Tuning an antibody against a bacterial dihydrofolate reductase

The target was dihydrofolate reductase from unclassified Candidatus Peregrinibacteria: MTEKNVYLIVAVDENNGIGKEGKMPWHFKKEMEFFRDTTSETMEFDTKNMVIMGRTTWESIDPKFRPLQDRENVVLTHNPDYNAEGAAVCYSLGEALRKADLDEKIGDIFIIGGAQIYELALPISNGLYLTKIHNSYDCDTVFPDFSEYYTNPPENLGTKEENGTEFSFHFYSRERETF

The starting antibody Fv, numbered sequentially along its heavy (H:) and light (L:) chains, with target residues left unprefixed, was: VH: EVQLVQSGAEVKKPGASVKVSCKASGYLLRFVLLYWVRQAPGQGLEWIGEIDILDRYTNFNEKFKSRATLTVDTSTSTAYLELSSLRSEDTAVYYCARDFGIDYWGQGTLVTVSS VL: DIQMTQSPSSLSASVGDRVTITCKASQNIKNYLAWFQQKPGKAPKGLIRSTSRLFSGVPSRFSGSGSGTDFTLTISSLQPEDFATYYCQQLKSPPLTFGQGTKVEIK

Backbone model:
Amino acid sequence: MTEKNVYLIVAVDENNGIGKEGKMPWHFKKEMEFFRDTTSETMEFDTKNMVIMGRTTWESIDPKFRPLQDRENVVLTHNPDYNAEGAAVCYSLGEALRKADLDEKIGDIFIIGGAQIYELALPISNGLYLTKIHNSYDCDTVFPDFSEYYTNPPENLGTKEENGTEFSFHFYSRERETF
Amino acid sequence: EVQLVQSGAEVKKPGASVKVSCKASGYLLRFVLLYWVRQAPGQGLEWIGEIDILDRYTNFNEKFKSRATLTVDTSTSTAYLELSSLRSEDTAVYYCARDFGIDYWGQGTLVTVSS
Amino acid sequence: DIQMTQSPSSLSASVGDRVTITCKASQNIKNYLAWFQQKPGKAPKGLIRSTSRLFSGVPSRFSGSGSGTDFTLTISSLQPEDFATYYCQQLKSPPLTFGQGTKVEIK
């Protein structure tokens, strides 16, 4: 079993929404910078973090920004012939975690969506980076209920503003059950 | 400590099915792949397939795909391999292994197929 | 499927000898290779993961090297307890295939 940290990272609106019609309905440069900085930061020289996502999330990334730079990109799909240029394709979250465990140059593991993948990862995760966007965007997809897994109050990592919209950064932590 | 304890030896006739169990002490509720390997007498190791315990996704060596089934019972922390339409060449020791054999192996289950 | 070919199939060596076993993959597997030791009547035991990383408790006389398609397990000074069959396994993509094994016999 991997001893590497497994984090979820997500931005939600006031209604816990994460997407609409397969896309994120907001674009905030400062939030994207937080995402990049958080998922790219490593504690050890010559390592990079892994980002794990579902196929819909992969396809929602603007092609000029994928694969996400300086991170090992992994796309989960049951299609063995799926081509994700610049990313590894795995059939399940377990297979992606195996790849991370086998590669000493992989640091932390970040689950970046979508909703189904977040739900699978919650029980095995030890941290949740949650950005609250202080506005509503009529999302059709919401972030899963995480209250049974993250029962401690979050650490506030700061607040920023862009184009009249405020957003705040939070980090929830938990101890994973191990032997 | 983690332990994988398998069911006892089986003797089967050709055409029958066998179901081998692999019980884990609490570990099966983690996001872990569990895989199955067999070894015919005097032969090497042959990978059968694997199951992701969280979403029950299975992946098989094509040789076994039509005859093998992998399942998990989370209430008893027990994984199962079922192999149907047995033939004499299916005589082997069957192993379950956690994390692709890197971590822990079961003790093995001898399945003998004879008429 | 990725085929793993070991050589030799068997060998005989004396205590203290340097033993080298090779494993060749039919396609590039990066460093996603493990080595296992199996003694008669026992389940396999992991020796090395990720080509060269020894598991805890494995003696330092065991070492692994290689990358891509060509890999080597070395026992620097063979001991009586090293009588066993050795397998490589690729871990890059399912099916997670094994080499056919190398039986090491002590003279």
């Amino acid at each position: 079993m991997t001893e590497k940290n497994v984090y979820l990272i997500v931005a939600v609106d006031e209604n816990n929404g994460i997407g609409k019609e397969g896309k994120m309905p907001w674009h905030f440069k400062k939030e994207m910078e937080f995402f990049r900085d958080t998922t790219s930061e490593t504690m050890e020289f010559d390592t990079k973090n892994m980002v794990i996502m579902g196929r819909t999330t992969w396809e929602s990334i603007d092609p000029k920004f994928r694969p996400l730079q300086d991170r090992e990109n992994v796309v989960l799909t049951h299609n063995p012939d799926y081509n994700a240029e610049g990313a590894a394709v795995c059939y399940s979250l377990g297979e992606a975690l195996r790849k991370a465990d086998l590669d000493e140059k992989i640091g932390d593991i970040f689950i970046i969506g979508g909703a189904q993948i977040y739900e699978l990862a919650l029980p095995i995760s030890n941290g949740l980076y949650l950005t609250k966007i202080h506005n509503s965007y009529d999302c059709d997809t919401v972030f899963p209920d995480f209250s049974e897994y993250y029962t401690n109050p979050p650490e506030n990592l700061g607040t920023k503003e862009e184009n009249g919209t405020e957003f705040s950064f939070h980090f929830y932590s938990r101890e994973r059950e191990t032997f | 400590e983690v332990q994988l304890v398998q069911s006892g030896a089986e003797v089967k006739k050709p055409g029958a099915s066998v179901k081998v169990s692999c019980k884990a002490s609490g570990y099966l509720l983690r996001f872990v792949l569990l895989y199955w390997v067999r070894q015919a007498p005097g032969q090497g190791l042959e990978w059968i397939g694997e199951i992701d315990i969280l979403d029950r996704y299975t992946n098989f060596n094509e040789k076994f795909k039509s005859r093998a089934t992998l399942t998990v019972d989370t209430s008893t922390s027990t994984a199962y391999l079922e192999l149907s339409s047995l033939r004499s060449e299916d005589t082997a020791v069957y192993y379950c292994a956690r994390d692709f054999g890197i971590d822990y192996w079961g003790q093995g289950t001898l399945v003998t197929v004879s008429s | 499927d990725i085929q793993m070919t070991q050589s030799p199939s068997s060998l005989s060596a004396s205590v203290g000898d340097r033993v080298t076993i090779t494993c060749k993959a039919s396609q590039n597997i990066k460093n996603y290779l493990a080595w296992f030791q199996q003694k008669p009547g026992k389940a396999p035991k992991g020796l090395i993961r990720s080509t060269s990383r020894l598991f805890s408790g494995v003696p330092s006389r065991f070492s692994g090297s290689g990358s891509g398609t060509d890999f080597t397990l070395t026992i620097s000074s063979l001991q009586p307890e090293d009588f066993a069959t050795y397998y490589c396994q690729q871990l890059k993509s399912p099916p997670l295939t094994f080499g056919q094994g190398t039986k090491v016999e002590i003279k």

All structures and binding effects here came from a prediction model, not from experiments.

The first step, H:Asp103Ile in CDR-H3, was predicted to be helpful. Neither residue held a steady contact with the target, so contacts did not explain the gain. The mutation joined the parent sequence.

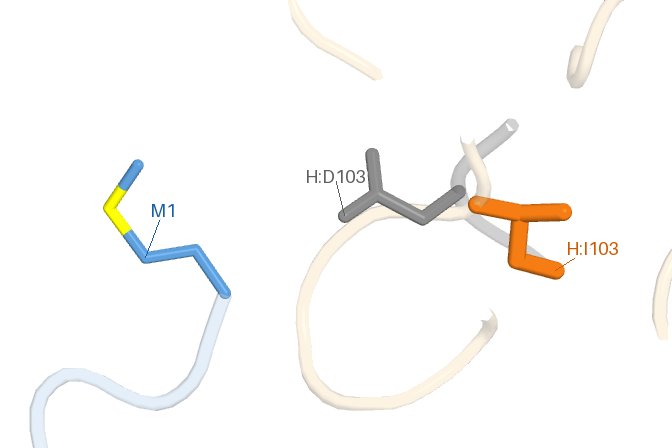
H:Asp103Ile near target Met1, with the old side chain gray, the new one orange and the target blue. Each close-up shows one of several predicted models, with close polar atoms joined by dashes; the discussion ignores those that don't recur across predictions.

H:Leu28Glu, H:Asp52Asn and L:Ser50Tyr together ranked far lower, and the model could not place the antibody reliably. In the parent, H:Asp52 of CDR-H2 hydrogen-bonded to Ser92 and the Gly94 backbone, and L:Ser50 of CDR-L2 to the Leu102 backbone. Removing a charge or adding a bulky ring could have disrupted these bonds.

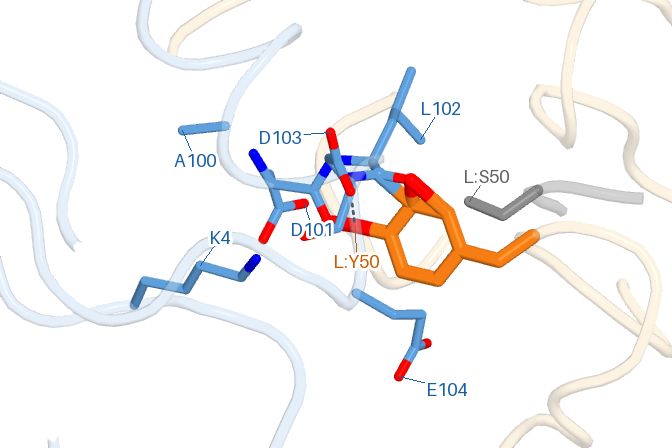
L:Ser50Tyr beside target Asp101, Leu102 and Asp103.

Combining H:Leu33Glu, H:Ile102Val and L:Asn31Ile brought a large predicted loss, with no dependable pose. H:Leu33 of CDR-H1 had rested against Gly94 and Arg98, while the other two contributed little contact. Burying a carboxylate against that helix may have been costly, even beside an arginine.

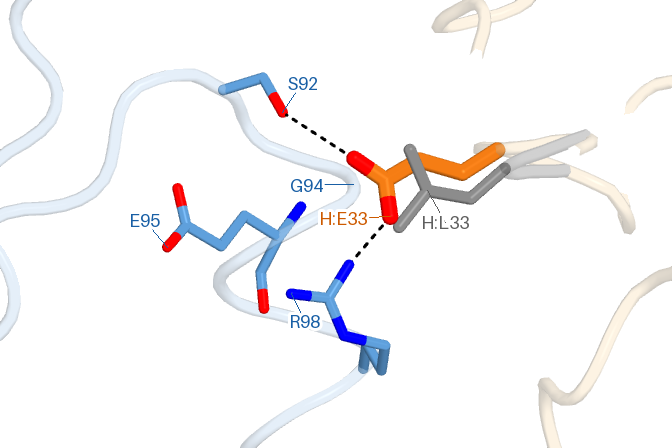
H:Leu33Glu with target Gly94, Glu95 and Arg98.

With H:Gly26Trp, H:Asp52Tyr, H:Ile102Met and L:Leu91Ser, the antibody was far less likely to bind, by the model. Its placement was uncertain, but plausible costs included crowding the H:Asp52 site with a ring and giving up the hydrophobic contact between L:Leu91 of CDR-L3 and Leu102.

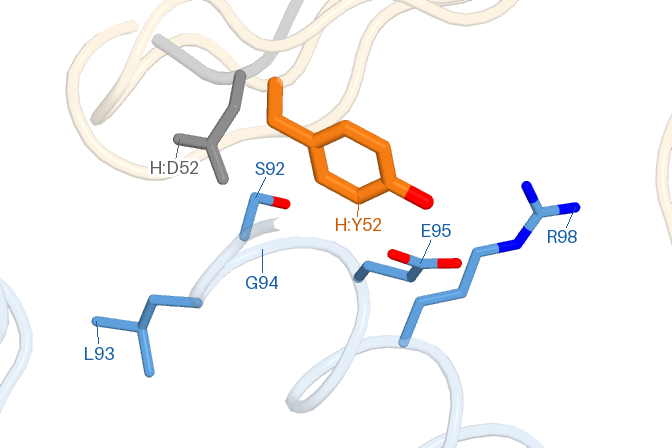
H:Asp52Tyr with target Ser92, Leu93 and Gly94.

Next came H:Leu33Trp, H:Ile102Phe, L:Pro94Tyr and L:Leu96Trp, and predicted binding was much weaker. No convincing complex emerged. H:Leu33 and L:Leu96 had both lain against Arg98, with L:Pro94 grazing it, so the larger rings may have overfilled that space.

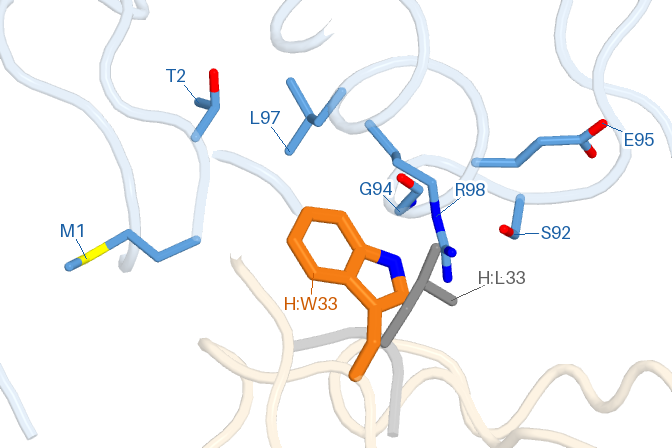
H:Leu33Trp with target Gly94, Leu97 and Arg98.

The set H:Arg30Tyr, H:Asp52Ala, H:Tyr57Arg and L:Leu91Val ranked far lower, leaving the pose unresolved. All had been contact residues: H:Arg30 met Phe179, L:Leu91 met Leu102, and H:Tyr57 covered His78, Tyr91 and Ser92. Alanine also could not make the side-chain hydrogen bonds of H:Asp52. Any of these changes could have contributed.

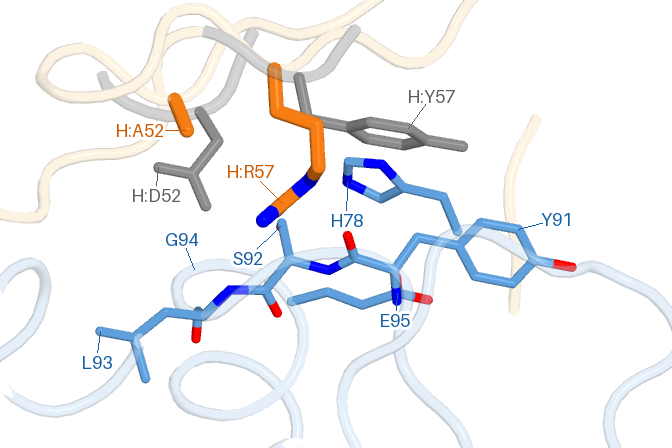
H:Tyr57Arg and H:Asp52Ala, overlaid on the parent's pose, with target His78, Tyr91, Ser92 and Gly94.

H:Gly26Trp, H:Leu54Met and L:Tyr32Lys were predicted to be very harmful as a group, and gave no trustworthy pose. H:Leu54 had nestled against Leu93 and Ile124, and L:Tyr32 of CDR-L1 against Leu102. Flexible methionine and charged lysine may have suited these greasy surfaces less well.

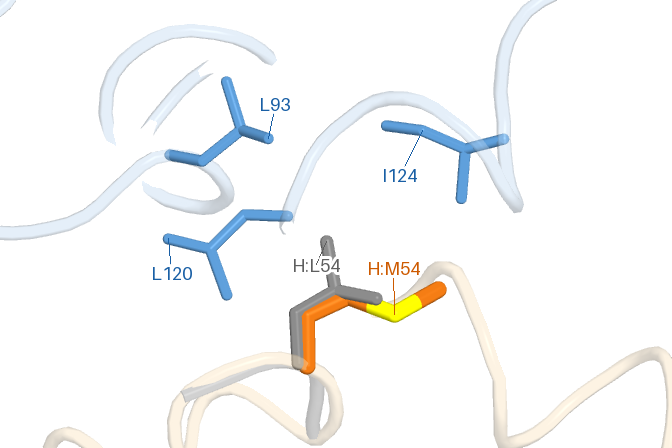
H:Leu54Met, overlaid on the parent's pose, with target Leu93, Leu120 and Ile124.

On its own, H:Leu28Thr in CDR-H1 was predicted to be harmless. Leucine had no lasting contact and threonine only brushed Glu177 and Phe179, suggesting a peripheral position. The parent stayed unchanged.

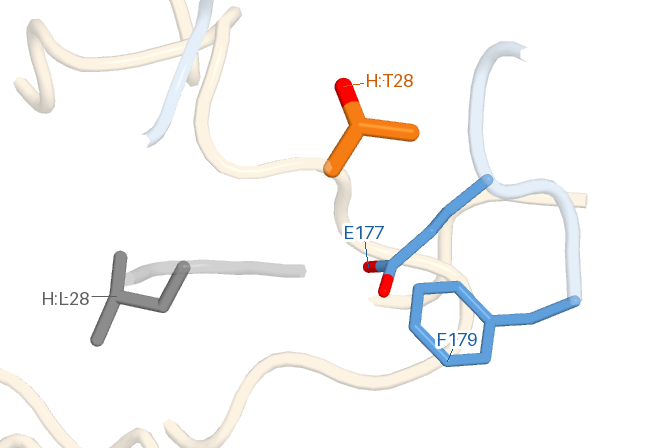
H:Leu28Thr, with the parent overlaid on the new pose, near target Glu177 and Phe179.

H:Asp99Ser, H:Phe100Thr, L:Asn31Ser and L:Pro94Ser left predicted binding about level and were not kept. In CDR-H3, H:Ser99 replaced a salt bridge to Arg98 with a hydrogen bond. H:Phe100 had touched Leu97, Arg98 and Asp101 and made a backbone hydrogen bond with Met1, whereas threonine retained only Arg98. Both light-chain positions remained marginal. A new hydrogen bond from L:Tyr32 to target Asp103 may have offset the losses.

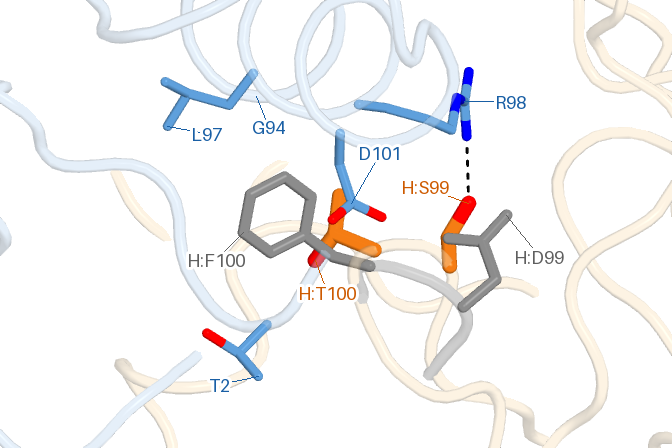
H:Phe100Thr and H:Asp99Ser with target Leu97, Arg98 and Asp101.

The step combining H:Gly26Tyr, H:Ile102Phe and L:Ser50Thr was a predicted loss. L:Thr50 touched Leu102 but lacked serine's hydrogen bond to its backbone, and H:Asp99 exchanged its Arg98 salt bridge for a bond to the Met1 backbone. These changes may have outweighed the new contact between H:Tyr26 and Phe179.

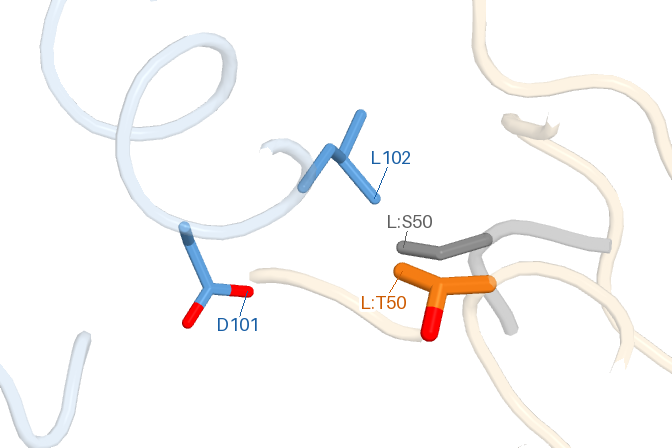
L:Ser50Thr beside target Asp101 and Leu102.

After H:Tyr27Phe, H:Phe31Leu and H:Phe100Ile, the design ranked about the same, so the parent stood. H:Ile100 kept Arg98 and Asp101 but lost Leu97 and the Met1 bond. In CDR-H1, H:Phe27 met Thr178 instead of Phe179, and position 31 stayed out of contact. An aromatic ring at H:100 seemed dispensable.

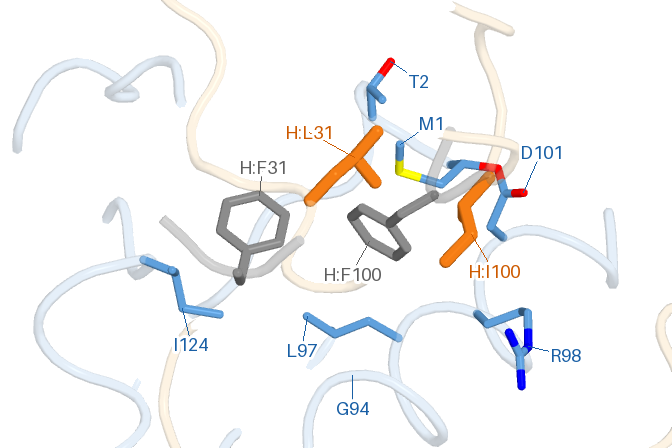
H:Phe100Ile and H:Phe31Leu with target Leu97, Arg98, Asp101 and Ile124.

For H:Leu33Ser, H:Leu54Thr, H:Asp55Phe and L:Ser50Asp, predicted binding was far weaker, and the model settled on no clear pose. Smaller polar residues probably weakened the leucines' packing, while L:Asp50 would have put a negative charge near a backbone carbonyl. H:Phe55 also added bulk where aspartate had met Leu120.

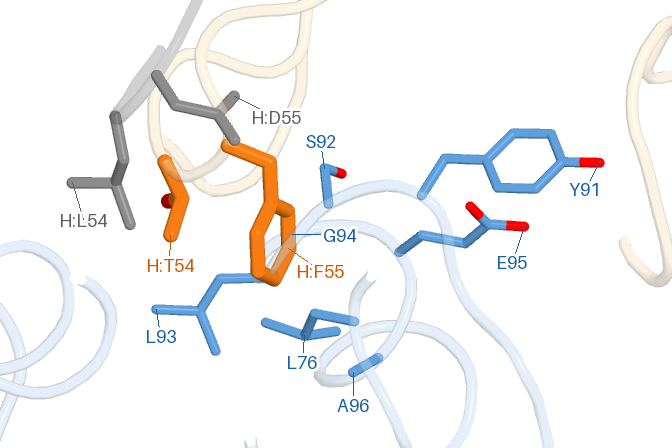
H:Asp55Phe and H:Leu54Thr, overlaid on the parent's pose, with target Tyr91, Ser92 and Leu93.

H:Asp99Ser, H:Phe100Leu and H:Ile102Glu, all in CDR-H3, produced a predicted gain and became part of the parent sequence. Serine again hydrogen-bonded to Arg98. H:Leu100 lost the Met1 backbone bond but, unlike threonine or isoleucine, kept Leu97, Arg98 and Asp101 together, perhaps fitting the helix better. H:Glu102 made no steady contact, and H:Tyr27 picked up Glu177. No mutation could be credited alone.

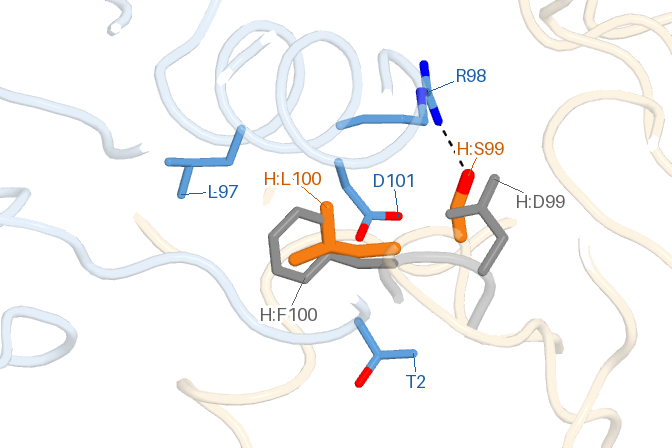
H:Phe100Leu and H:Asp99Ser with target Leu97, Arg98 and Asp101.

The single mutation H:Asp52Asn ranked far lower. Asparagine preserved the Ser92 hydrogen bond but lost the one to the Gly94 backbone, and H:Leu54 shifted from Leu93 toward Leu120. Gly94 sits at the start of a helix, where exposed backbone NH groups favor a negative charge. That could explain why a neutral lookalike fell short, and fits the earlier losses involving asparagine, tyrosine and alanine here.

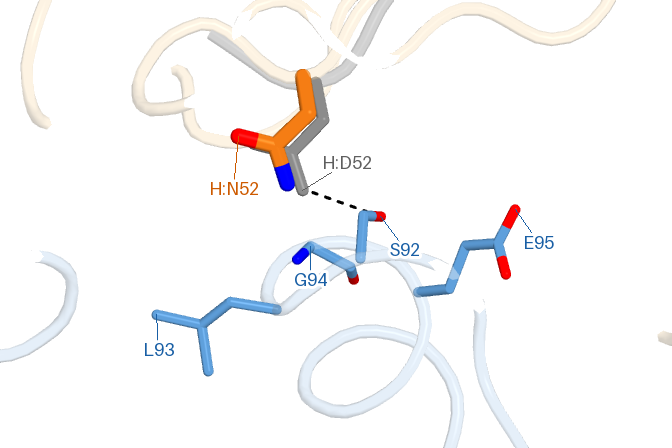
H:Asp52Asn with target Ser92, Leu93 and Gly94.

With H:Tyr27Thr, H:Leu29Val, H:Arg98Lys and L:Tyr32Trp, the antibody was more likely to bind, by the model, and all four were kept. Tryptophan's broader ring reached Lys99 as well as Leu102, and L:Lys30 no longer sat close to the like-charged Lys99. H:Thr27 and H:Lys98 gave up contacts with the target's tail, while H:Val29 still skimmed Pro123 and Ile124. Tryptophan was a plausible contributor, though never tested alone.

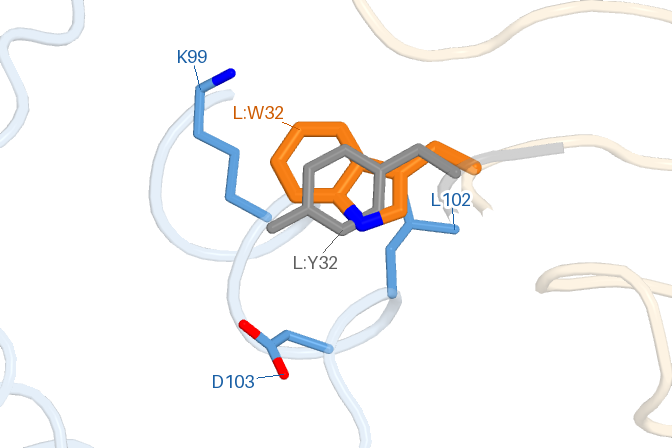
L:Tyr32Trp with target Lys99, Leu102 and Asp103.

This was the best design overall, ranking far higher than the start, with a confidently predicted interface: VH: EVQLVQSGAEVKKPGASVKVSCKASGTLVRFVLLYWVRQAPGQGLEWIGEIDILDRYTNFNEKFKSRATLTVDTSTSTAYLELSSLRSEDTAVYYCAKSLGEIYWGQGTLVTVSS VL: DIQMTQSPSSLSASVGDRVTITCKASQNIKNWLAWFQQKPGKAPKGLIRSTSRLFSGVPSRFSGSGSGTDFTLTISSLQPEDFATYYCQQLKSPPLTFGQGTKVEIK

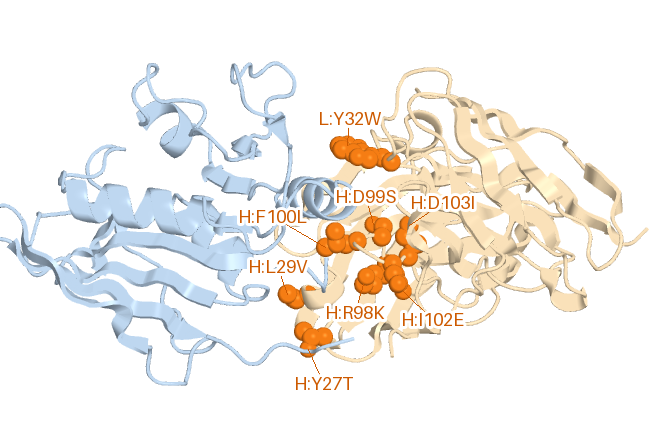
The final complex, with the target pale blue, the antibody pale orange and mutated side chains as orange spheres.

The predictions favored a binder that gripped the helix from Leu93 to Leu102. At its start, the clearest preference was for aspartate at H:52, bonding to Ser92 and Gly94, flanked by H:Leu54 against Leu93 and Ile124 and H:Tyr57 over His78 and Tyr91. Midway, Arg98 took a salt bridge from H:Glu50, a hydrogen bond from H:Ser99 and packing from H:Leu33 and H:Leu100, though H:100 tolerated several side chains. At the far end, Asp101 paired with L:Arg49, and Leu102 suited an aromatic at L:32, leucine at L:91 and a small hydrogen-bonding serine at L:50.

The change most clearly disfavored was removing the H:Asp52 charge. Replacing H:Leu33, H:Leu54, L:Ser50 or L:Leu91, or putting lysine at L:32, also looked worth avoiding, although those predicted losses all came from combined mutations.